# Substitutions in a minibinder against a bacterial DNA alkylation repair protein

A tryptophan on a loop marks the site studied here on the target, a bacterial DNA alkylation repair protein. Beside it, helices present a largely hydrophobic surface with several charged residues. The binder is a 72-residue minibinder.

Target sequence: MRTTIAAQLEAAIAALVPWTAEPSERLRRFASEATRPRGVWCTHLASLRQAPEQALMLLEPLKADPAPYVQDSVANWLNDASKDRPQWVTDLCARWSRESPSPATTRICQHALRTLRKGQLPKEPL

Starting binder sequence: DDDDDDEDEDEDEDDDEDDEEAALQQALLFLAAKNPKKREKIWKAFYKIFSKNLDPKEVVKELKKIIKEFAQ

Backbone model:
Amino acid sequence: MRTTIAAQLEAAIAALVPWTAEPSERLRRFASEATRPRGVWCTHLASLRQAPEQALMLLEPLKADPAPYVQDSVANWLNDASKDRPQWVTDLCARWSRESPSPATTRICQHALRTLRKGQLPKEPL
Amino acid sequence: DDDDDDEDEDEDEDDDEDDEEAALQQALLFLAAKNPKKREKIWKAFYKIFSKNLDPKEVVKELKKIIKEFAQ
């Protein structure tokens, strides 16, 4: 009944924002990887699945990260989120591609949208 | 319903889901959220792991130690 975990999750995420600027790609990747809206802990962190906006303060600095290890995590993050919030992810990727037309951002967004592209085929293609 | 045979199975790239390190990193976020008084110590302990230049198996081992220590 309490919202304490949700408020504290946001505070814990905020403490990681400086890590997105660290020289170590493993520290930058952690900020994305730890907040992925999927996994065994999703019942305890369900607000990330329903409100992925909470992690934008971590993802925005990483949208053009030059390291493939970080790009992979961000793309998988968005792919996870697209399973619950497909429109939000589509709009974010469109914005990122417009604001940051770089090979890194393109790779992230193409990879992030892979499930949505395939999901459009099974419904009523004919 | 042969339409399902085309490239619907590209989600194989999600095999990271079985990555024990990723699961432990998410558990660490939960602990940091659950324990505001310990949050800085939890983040400091994790930050220190990468200063040791550990391989992935050792990172998993260290993550388990942090989670066990702060799970109280």
């Amino acid at each position: 009944m309490r919202t304490t975990i949700a408020a504290q999750l946001e505070a814990a995420i905020a403490a990681l924002v400086p890590w997105t600027a660290e020289p170590s790609e493993r520290l930058r990747r952690f900020a994305s990887e730890a907040t992925r809206p999927r996994g065994v802990w999703c019942t305890h962190l369900a607000s990330l699945r329903q409100a992925p906006e909470q992690a934008l303060m971590l993802l925005e600095p990483l949208k053009a990260d030059p390291a493939p290890y970080v790009q992979d995590s961000v793309a998988n993050w968005l792919n996870d989120a697209s399973k619950d919030r497909p429109q939000w992810v589509t709009d974010l990727c469109a914005r990122w591609s417009r604001e940051s037309p770089s090979p890194a951002t393109t790779r992230i967004c193409q990879h992030a949208l892979r499930t949505l592209r395939k999901g459009q085929l099974p419904k009523e293609p004919l | 319903d042969d339409d399902d045979d085309d490239e619907d199975e590209d989600e194989d790239e999600d095999d990271d889901e079985d990555d024990e390190e990723a699961a432990l990193q998410q558990a660490l976020l939960f602990l940091a959220a659950k324990n505001p008084k310990k949050r800085e110590k939890i983040w400091k302990a994790f930050y220190k792991i990468f200063s040791k230049n550990l391989d992935p198996k050792e990172v998993v081992k260290e993550l388990k130690k942090i989670i066990k220590e702060f799970a109280q």

All structures and outcomes here come from computed predictions, with no affinity measured.

At the start, binder helix 2 lies against that tryptophan, target W41, and extends to target Q8 and L9. Binder helix 3 covers target L16, W19, L27 and F30. Each design is made from and compared with the working design, the best one so far.

## 1. E13F/A27M

E13F/A27M performs on a par with the starting design in silico. In a binder loop, E13 only grazes target R114, whereas F13 lies against target D72, R107 and H111. In helix 2, M27 meets target W41 just as alanine does. The added contacts bring no net benefit, and neither substitution is kept.

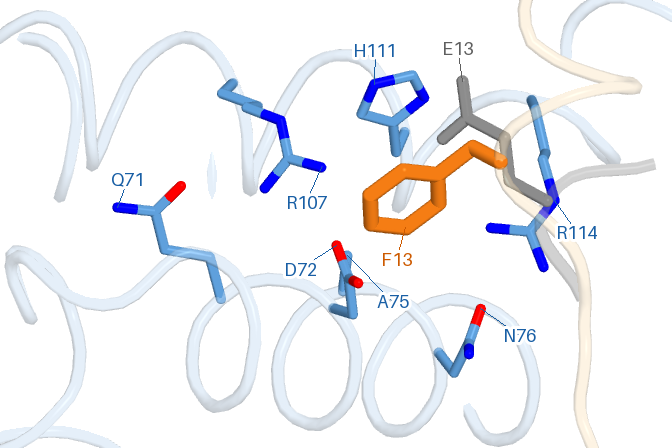
E13F near target D72, R107 and H111, with the old binder laid onto the new pose, the old side chain gray, the new one orange and target residues blue. Here and below, any dashes link polar atoms that lie close in one sampled model; a bond that most other predictions lack is treated as absent in the text.

## 2. Q25S

Q25S leaves computed performance essentially unchanged. Binder Q25, in helix 2, rests against target F30, and serine keeps that contact while adding target E33 and A34. The long amide side chain appears dispensable, but replacing it offers no advantage, so Q25 stays.

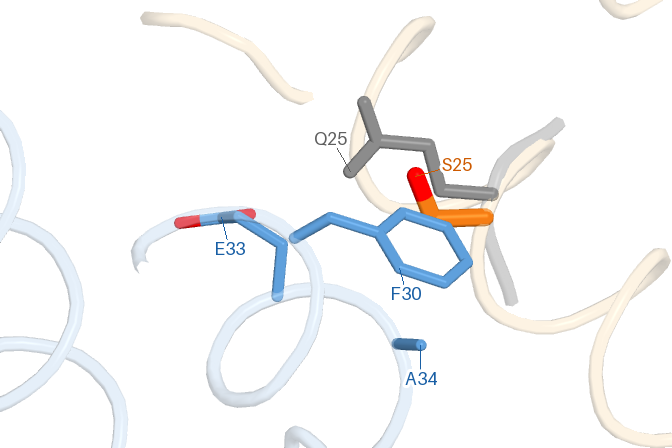
Q25S with target F30, E33 and A34.

## 3. F30Y

With F30Y, the binder matches the working design in silico. Both rings at this helix 2 position contact target W41, H44 and L45. The added hydroxyl seems to be accommodated without contributing, and phenylalanine is retained.

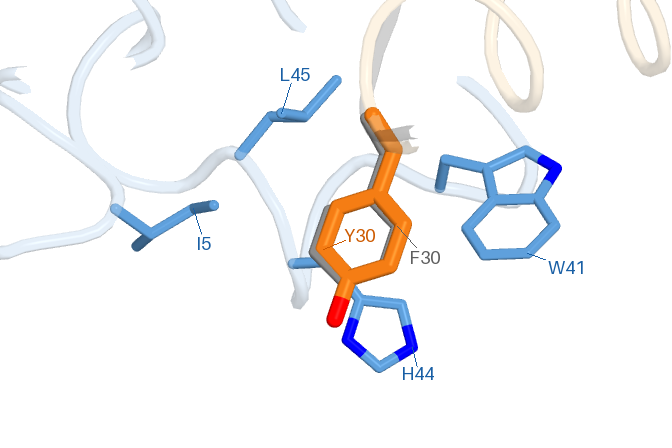
Binder F30Y among target I5, W41, H44 and L45.

## 4. D16S/Y47H

D16S/Y47H neither outperforms nor underperforms the working design in silico. Binder loop position 16 has no lasting contact with the target in either form. In helix 3, H47 reproduces the contacts of Y47 with target W19, E22 and L27, including the hydrogen bond to E22. Another ring able to donate a hydrogen bond can apparently do the same job. The pair is set aside.

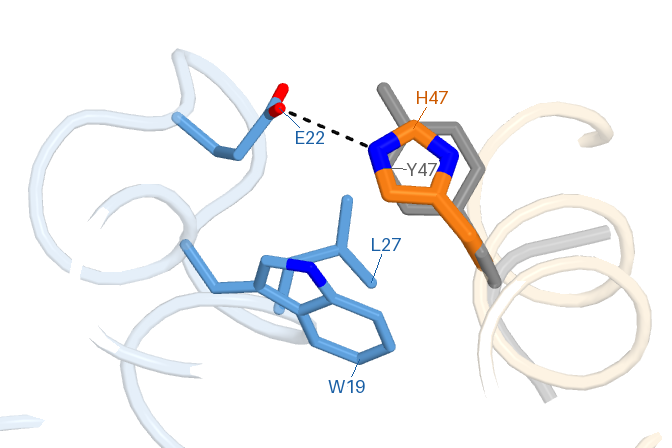
Y47H beside target W19, E22 and L27.

## 5. A33V

A33V makes no appreciable difference in silico. Alanine and valine at this helix 2 position both sit against target Q8 and L9. Elsewhere, binder L29 loses target L9, and binder R39 loses target A11. These losses may offset any value of the extra bulk, and A33 remains.

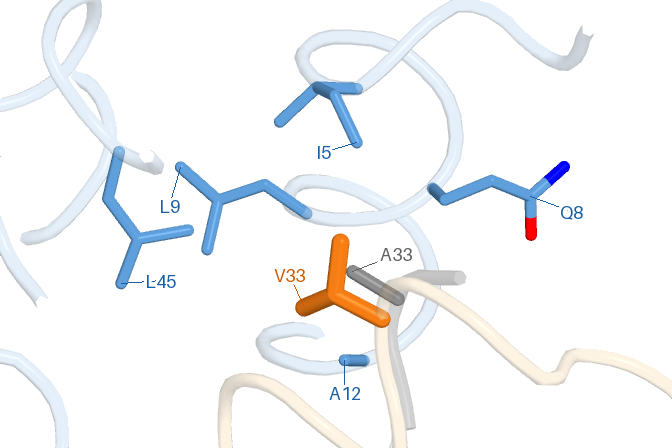
A33V near target I5, Q8, L9 and A12.

## 6. E17N/F50V

E17N/F50V outperforms the working design in silico. Binder loop position 17 engages the target neither before nor after. In helix 3, F50 contacts target R26 and L27; V50 keeps both, adds target F30 and hydrogen-bonds through its backbone to R26. The binder resettles, bringing its L29 to target L45 while its A27 and F30 leave target W41.

The smaller side chain may let helix 3 seat better, although its effect cannot be separated from that of E17N. Both substitutions are carried forward.

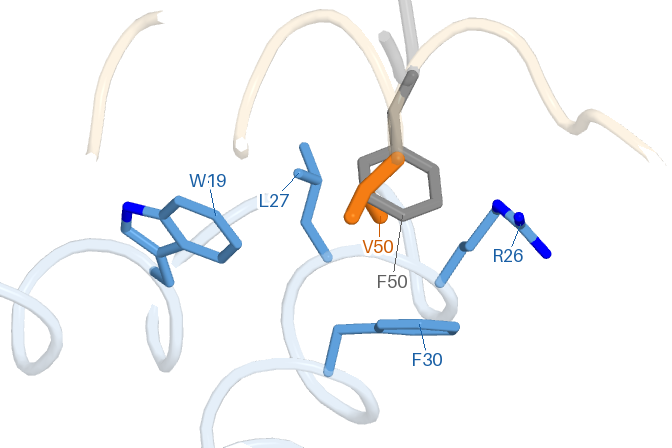
F50V with target W19, R26, L27 and F30.

## 7. W43F

The W43F design is level with the new working design in silico. Binder W43, in helix 3, contacts target A12, A15 and L16 and hydrogen-bonds to the A12 backbone. Phenylalanine cannot form that bond, but in an altered pose it also reaches target W19 and F30. Broader hydrophobic contact plausibly compensates. W43 is retained.

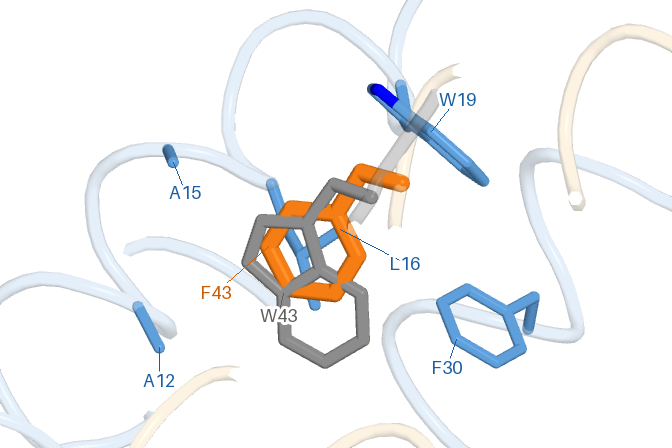
W43F among target A12, A15, L16, W19 and F30.

## 8. D14K/R39S

D14K/R39S underperforms by a wide margin in silico. Binder R39, in helix 3, hydrogen-bonds to target Q8 and lies along target A11 and A12; serine loses all of this, and the binder moves. In the binder loop, D14 lightly brushes target E33, R36 and R38, while K14 finds no stable partner.

Shortening residue 39 could be responsible, as could placing a positive charge near the target arginines. Both substitutions are discarded.

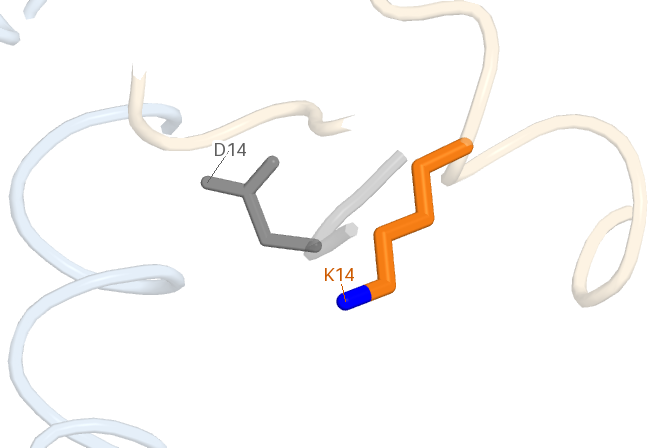
D14K with the old binder laid onto the new pose and no target residue close enough to draw.

## 9. W43A/Y47W

W43A/Y47W severely underperforms the working design in silico. Beforehand, these helix 3 residues span target A12, A15, L16, W19, E22 and L27. Afterward, the binder cannot be placed reliably, so there are no new contacts to interpret. Alanine may leave a hydrophobic gap, or tryptophan may crowd position 47, but the design does not distinguish these possibilities. Neither is kept.

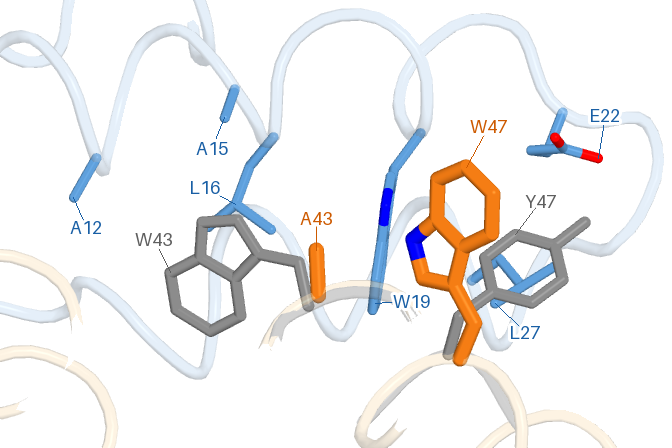
W43A/Y47W laid onto the earlier design's pose, with target A12, L16, W19, E22 and L27.

## 10. L29F

In silico, L29F underperforms the working design. Binder L29, in helix 2, contacts target L9, T35 and L45. Phenylalanine gives up L45 and adds target A12, I13, L16 and A34, but the binder changes position: its A33 leaves target Q8 and L9, and its F30 leaves target I5. In this background, the ring seems to gain contact at its neighbors' expense. The working design is unchanged.

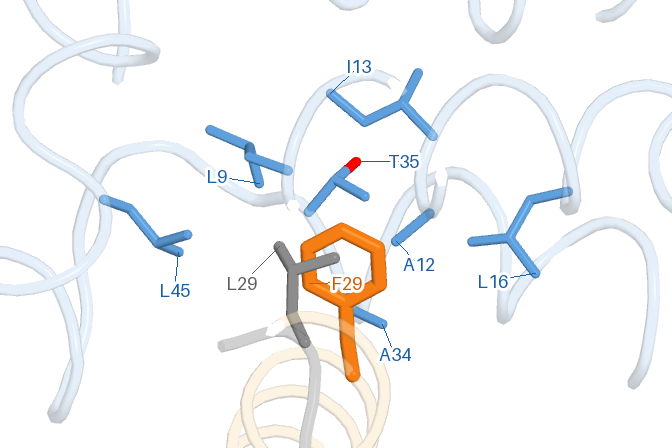
L29F among target L9, A12, I13, L16, A34, T35 and L45.

## 11. E9L/A22S

The E9L/A22S pair underperforms in silico. In binder helix 1, E9L removes a marginal contact with target K118. In helix 2, A22 rests on target R38, whereas S22 hydrogen-bonds to target E33. The rearranged complex gains a salt bridge from binder D16 to target R36, but binder L29 loses target L45 and binder W43 loses its bond to the target A12 backbone. The new polar interactions may not repay those losses, and the pair is dropped.

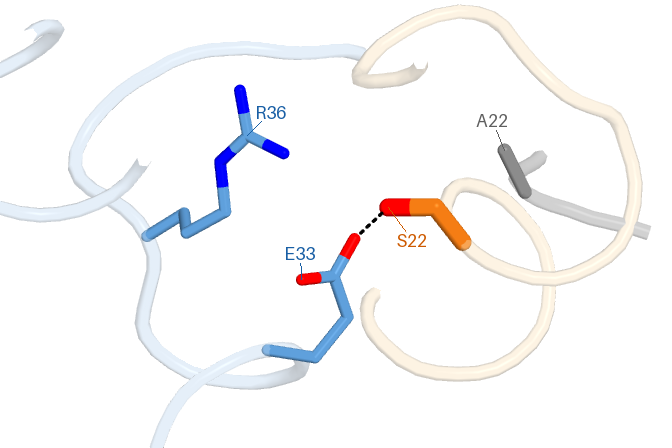
A22S near target E33 and R36, with the old binder laid onto the new pose.

## 12. F46V

F46V yields a design that outperforms the working design in silico. Binder F46, in helix 3, contacts target W19, F30 and A34, and valine retains W19 and F30. As the binder adjusts, its Q26 hydrogen-bonds to the target R36 backbone, its L29 reaches target A12, and its F30 returns to target W41. The backbone bond from binder V50 to target R26 is lost.

Less bulk on helix 3 probably allows a better fit along helix 2. F46V joins the working design.

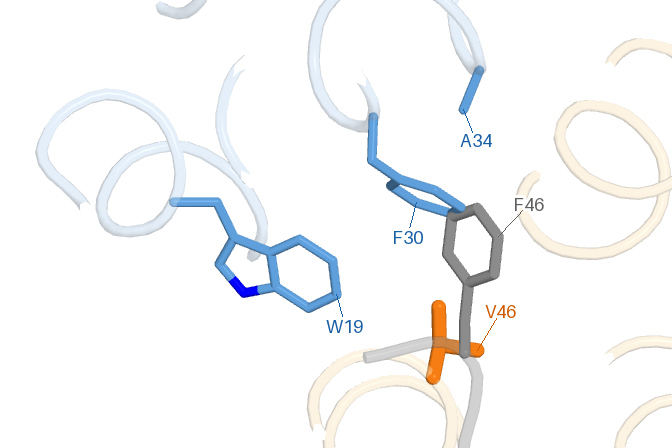
F46V with target W19, F30 and A34.

## 13. D5E/R39M

D5E/R39M ties with the working design in silico. Position 5, in binder helix 1, forms no persistent contact either way. Binder M39 gives up arginine's hydrogen bonds to target Q8 and its contact with target A11, lying instead against target A12 and A15. Binder N53 gains a hydrogen bond to target R26. Together with design 8, this suggests that length at position 39 may matter more than charge. The pair is not adopted.

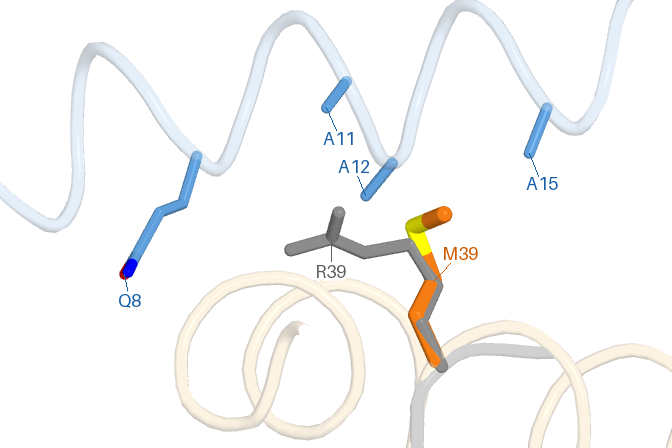
R39M beside target Q8, A11, A12 and A15.

## 14. F30Y/W43L

Computed performance holds steady with F30Y/W43L. Binder Y30 keeps target W41 and H44 and exchanges target L45 for I5. Binder W43 contacts target L16, W19 and F30 and bonds to the A12 backbone, whereas L43 only skims target A15, L16 and W19. The contacts do not explain why this loss costs so little. Neither substitution is carried forward.

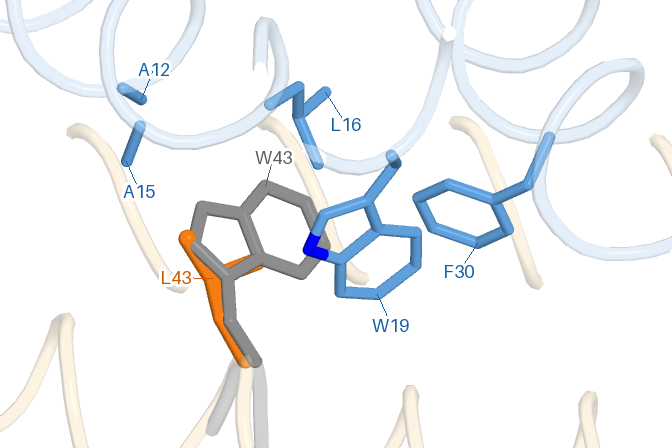
W43L near target A12, A15, L16, W19 and F30.

## 15. V59D

With V59D, the binder underperforms in silico. Binder V59, in helix 4, makes only glancing contact with target R26, and aspartate forms a salt bridge with it. That bridge may be worth less than the cost of desolvating a carboxylate or disturbing the binder's own helix. V59 stays.

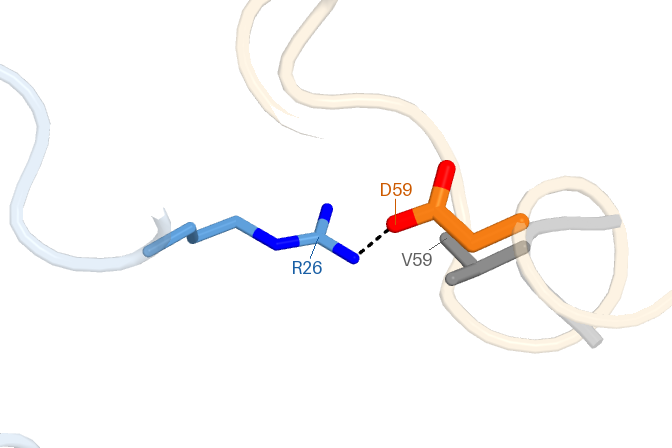
V59D beside target R26.

## 16. L28G

L28G underperforms the working design heavily in silico. Binder L28, in helix 2, has just a faint contact with target F30, and glycine is similarly peripheral to target F30 and A34. Yet the interface reorganizes: binder Q25 loses target F30, binder Q26 loses its bond to the target R36 backbone, and binder L29 loses target L9. Glycine favors helices poorly, so leucine may serve mainly to support the binder's structure. It is retained.

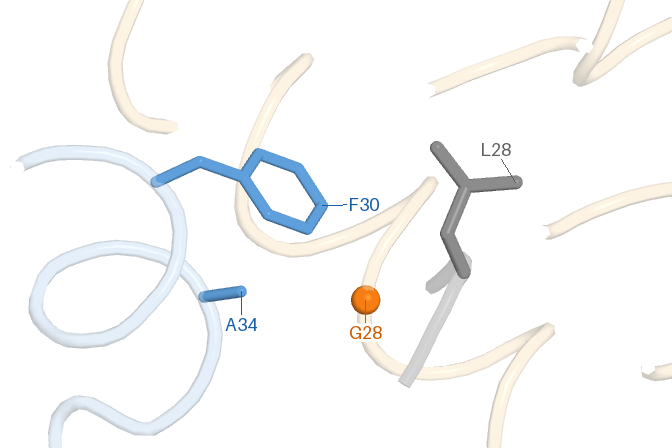
L28G with target F30 and A34.

## 17. V50L

V50L is comparable to the working design in silico. Leucine preserves valine's contacts with target L27 and F30 but not R26, and neighboring binder S51 loses target L27. Either aliphatic side chain seems to suit this part of helix 3, and V50 remains.

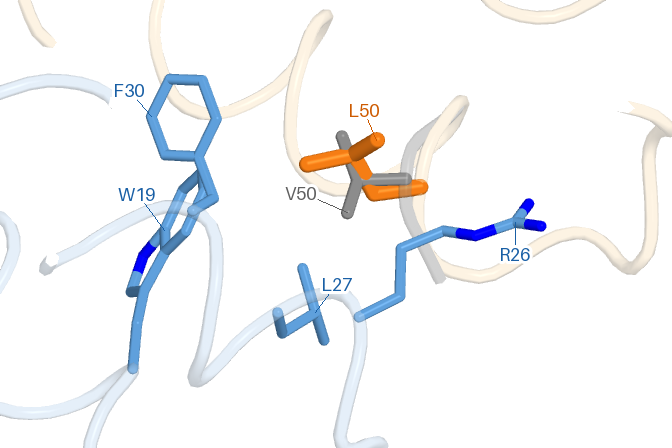
V50L among target W19, R26, L27 and F30.

## 18. A27Q/L29F

A27Q/L29F outperforms the working design in silico. In helix 2, Q27 contacts target W41, as alanine does. Binder F29 keeps leucine's contacts with target L9, A12 and T35 and adds I13, A34 and L45. Binder N53 gains a hydrogen bond to target R26, while binder P36 and R39 lose interactions with target Q8.

Unlike in design 10, the ring reaches target L45 and binder A33 keeps its contacts. F46V, A27Q or both may help accommodate it, but no design separates their roles. Both substitutions are kept.

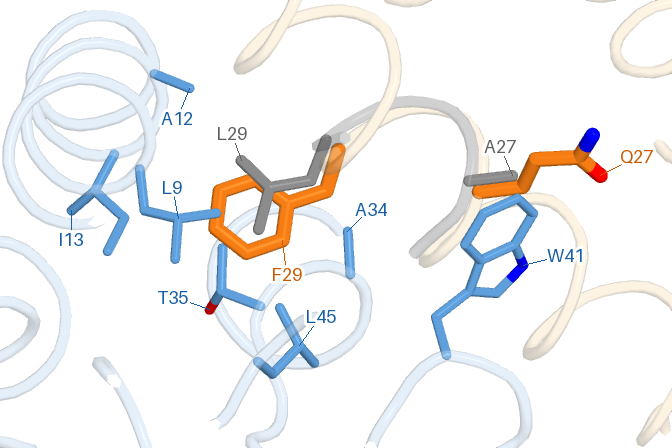
A27Q/L29F with target L9, A12, I13, A34, T35, W41 and L45.

## The final design

The best design overall carries E17N/A27Q/L29F/F46V/F50V. It far outperforms the starting design in silico, and its interface is predicted with confidence.

Final binder sequence: DDDDDDEDEDEDEDDDNDDEEAALQQQLFFLAAKNPKKREKIWKAVYKIVSKNLDPKEVVKELKKIIKEFAQ

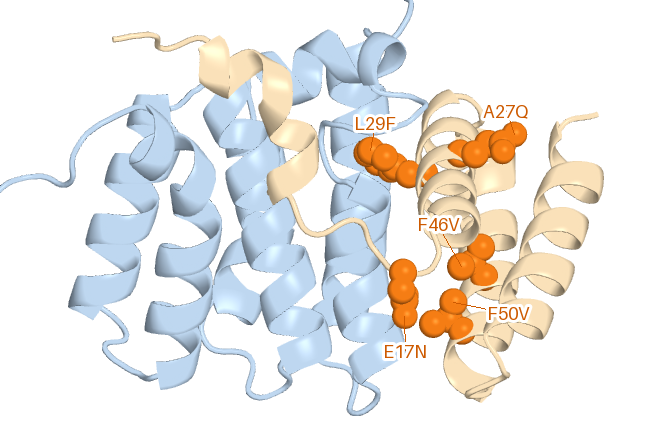
The whole final complex, with the target pale blue, the binder pale orange and side chains that differ from the start shown as orange spheres.

## What this target wants from a binder

The predictions favor an interface carried by binder helices 2 and 3. On helix 2, Q26 hydrogen-bonds to the backbone of target R36, R38, V40 and W41, although no substitution tests it. Binder position 29 calls for a hydrophobic side chain among target L9, A12, T35 and L45, with phenylalanine favored only in the design that also has Q27 and V46. Phenylalanine or tyrosine serves at binder position 30, and alanine or valine at 33.

On helix 3, the predictions favor valine over phenylalanine at 46 and, less certainly, an aliphatic residue at 50, together facing target W19, L27 and F30. Binder position 43 accepts tryptophan, phenylalanine or leucine. Position 47 suits tyrosine or histidine bonded to target E22, and position 39 a long side chain such as arginine or methionine.

The predictions most strongly disfavor glycine at binder position 28 and the pairs W43A/Y47W and D14K/R39S. They also disfavor V59D and E9L/A22S despite their new polar interactions, so an added contact is best judged alongside what happens to the rest of the binder.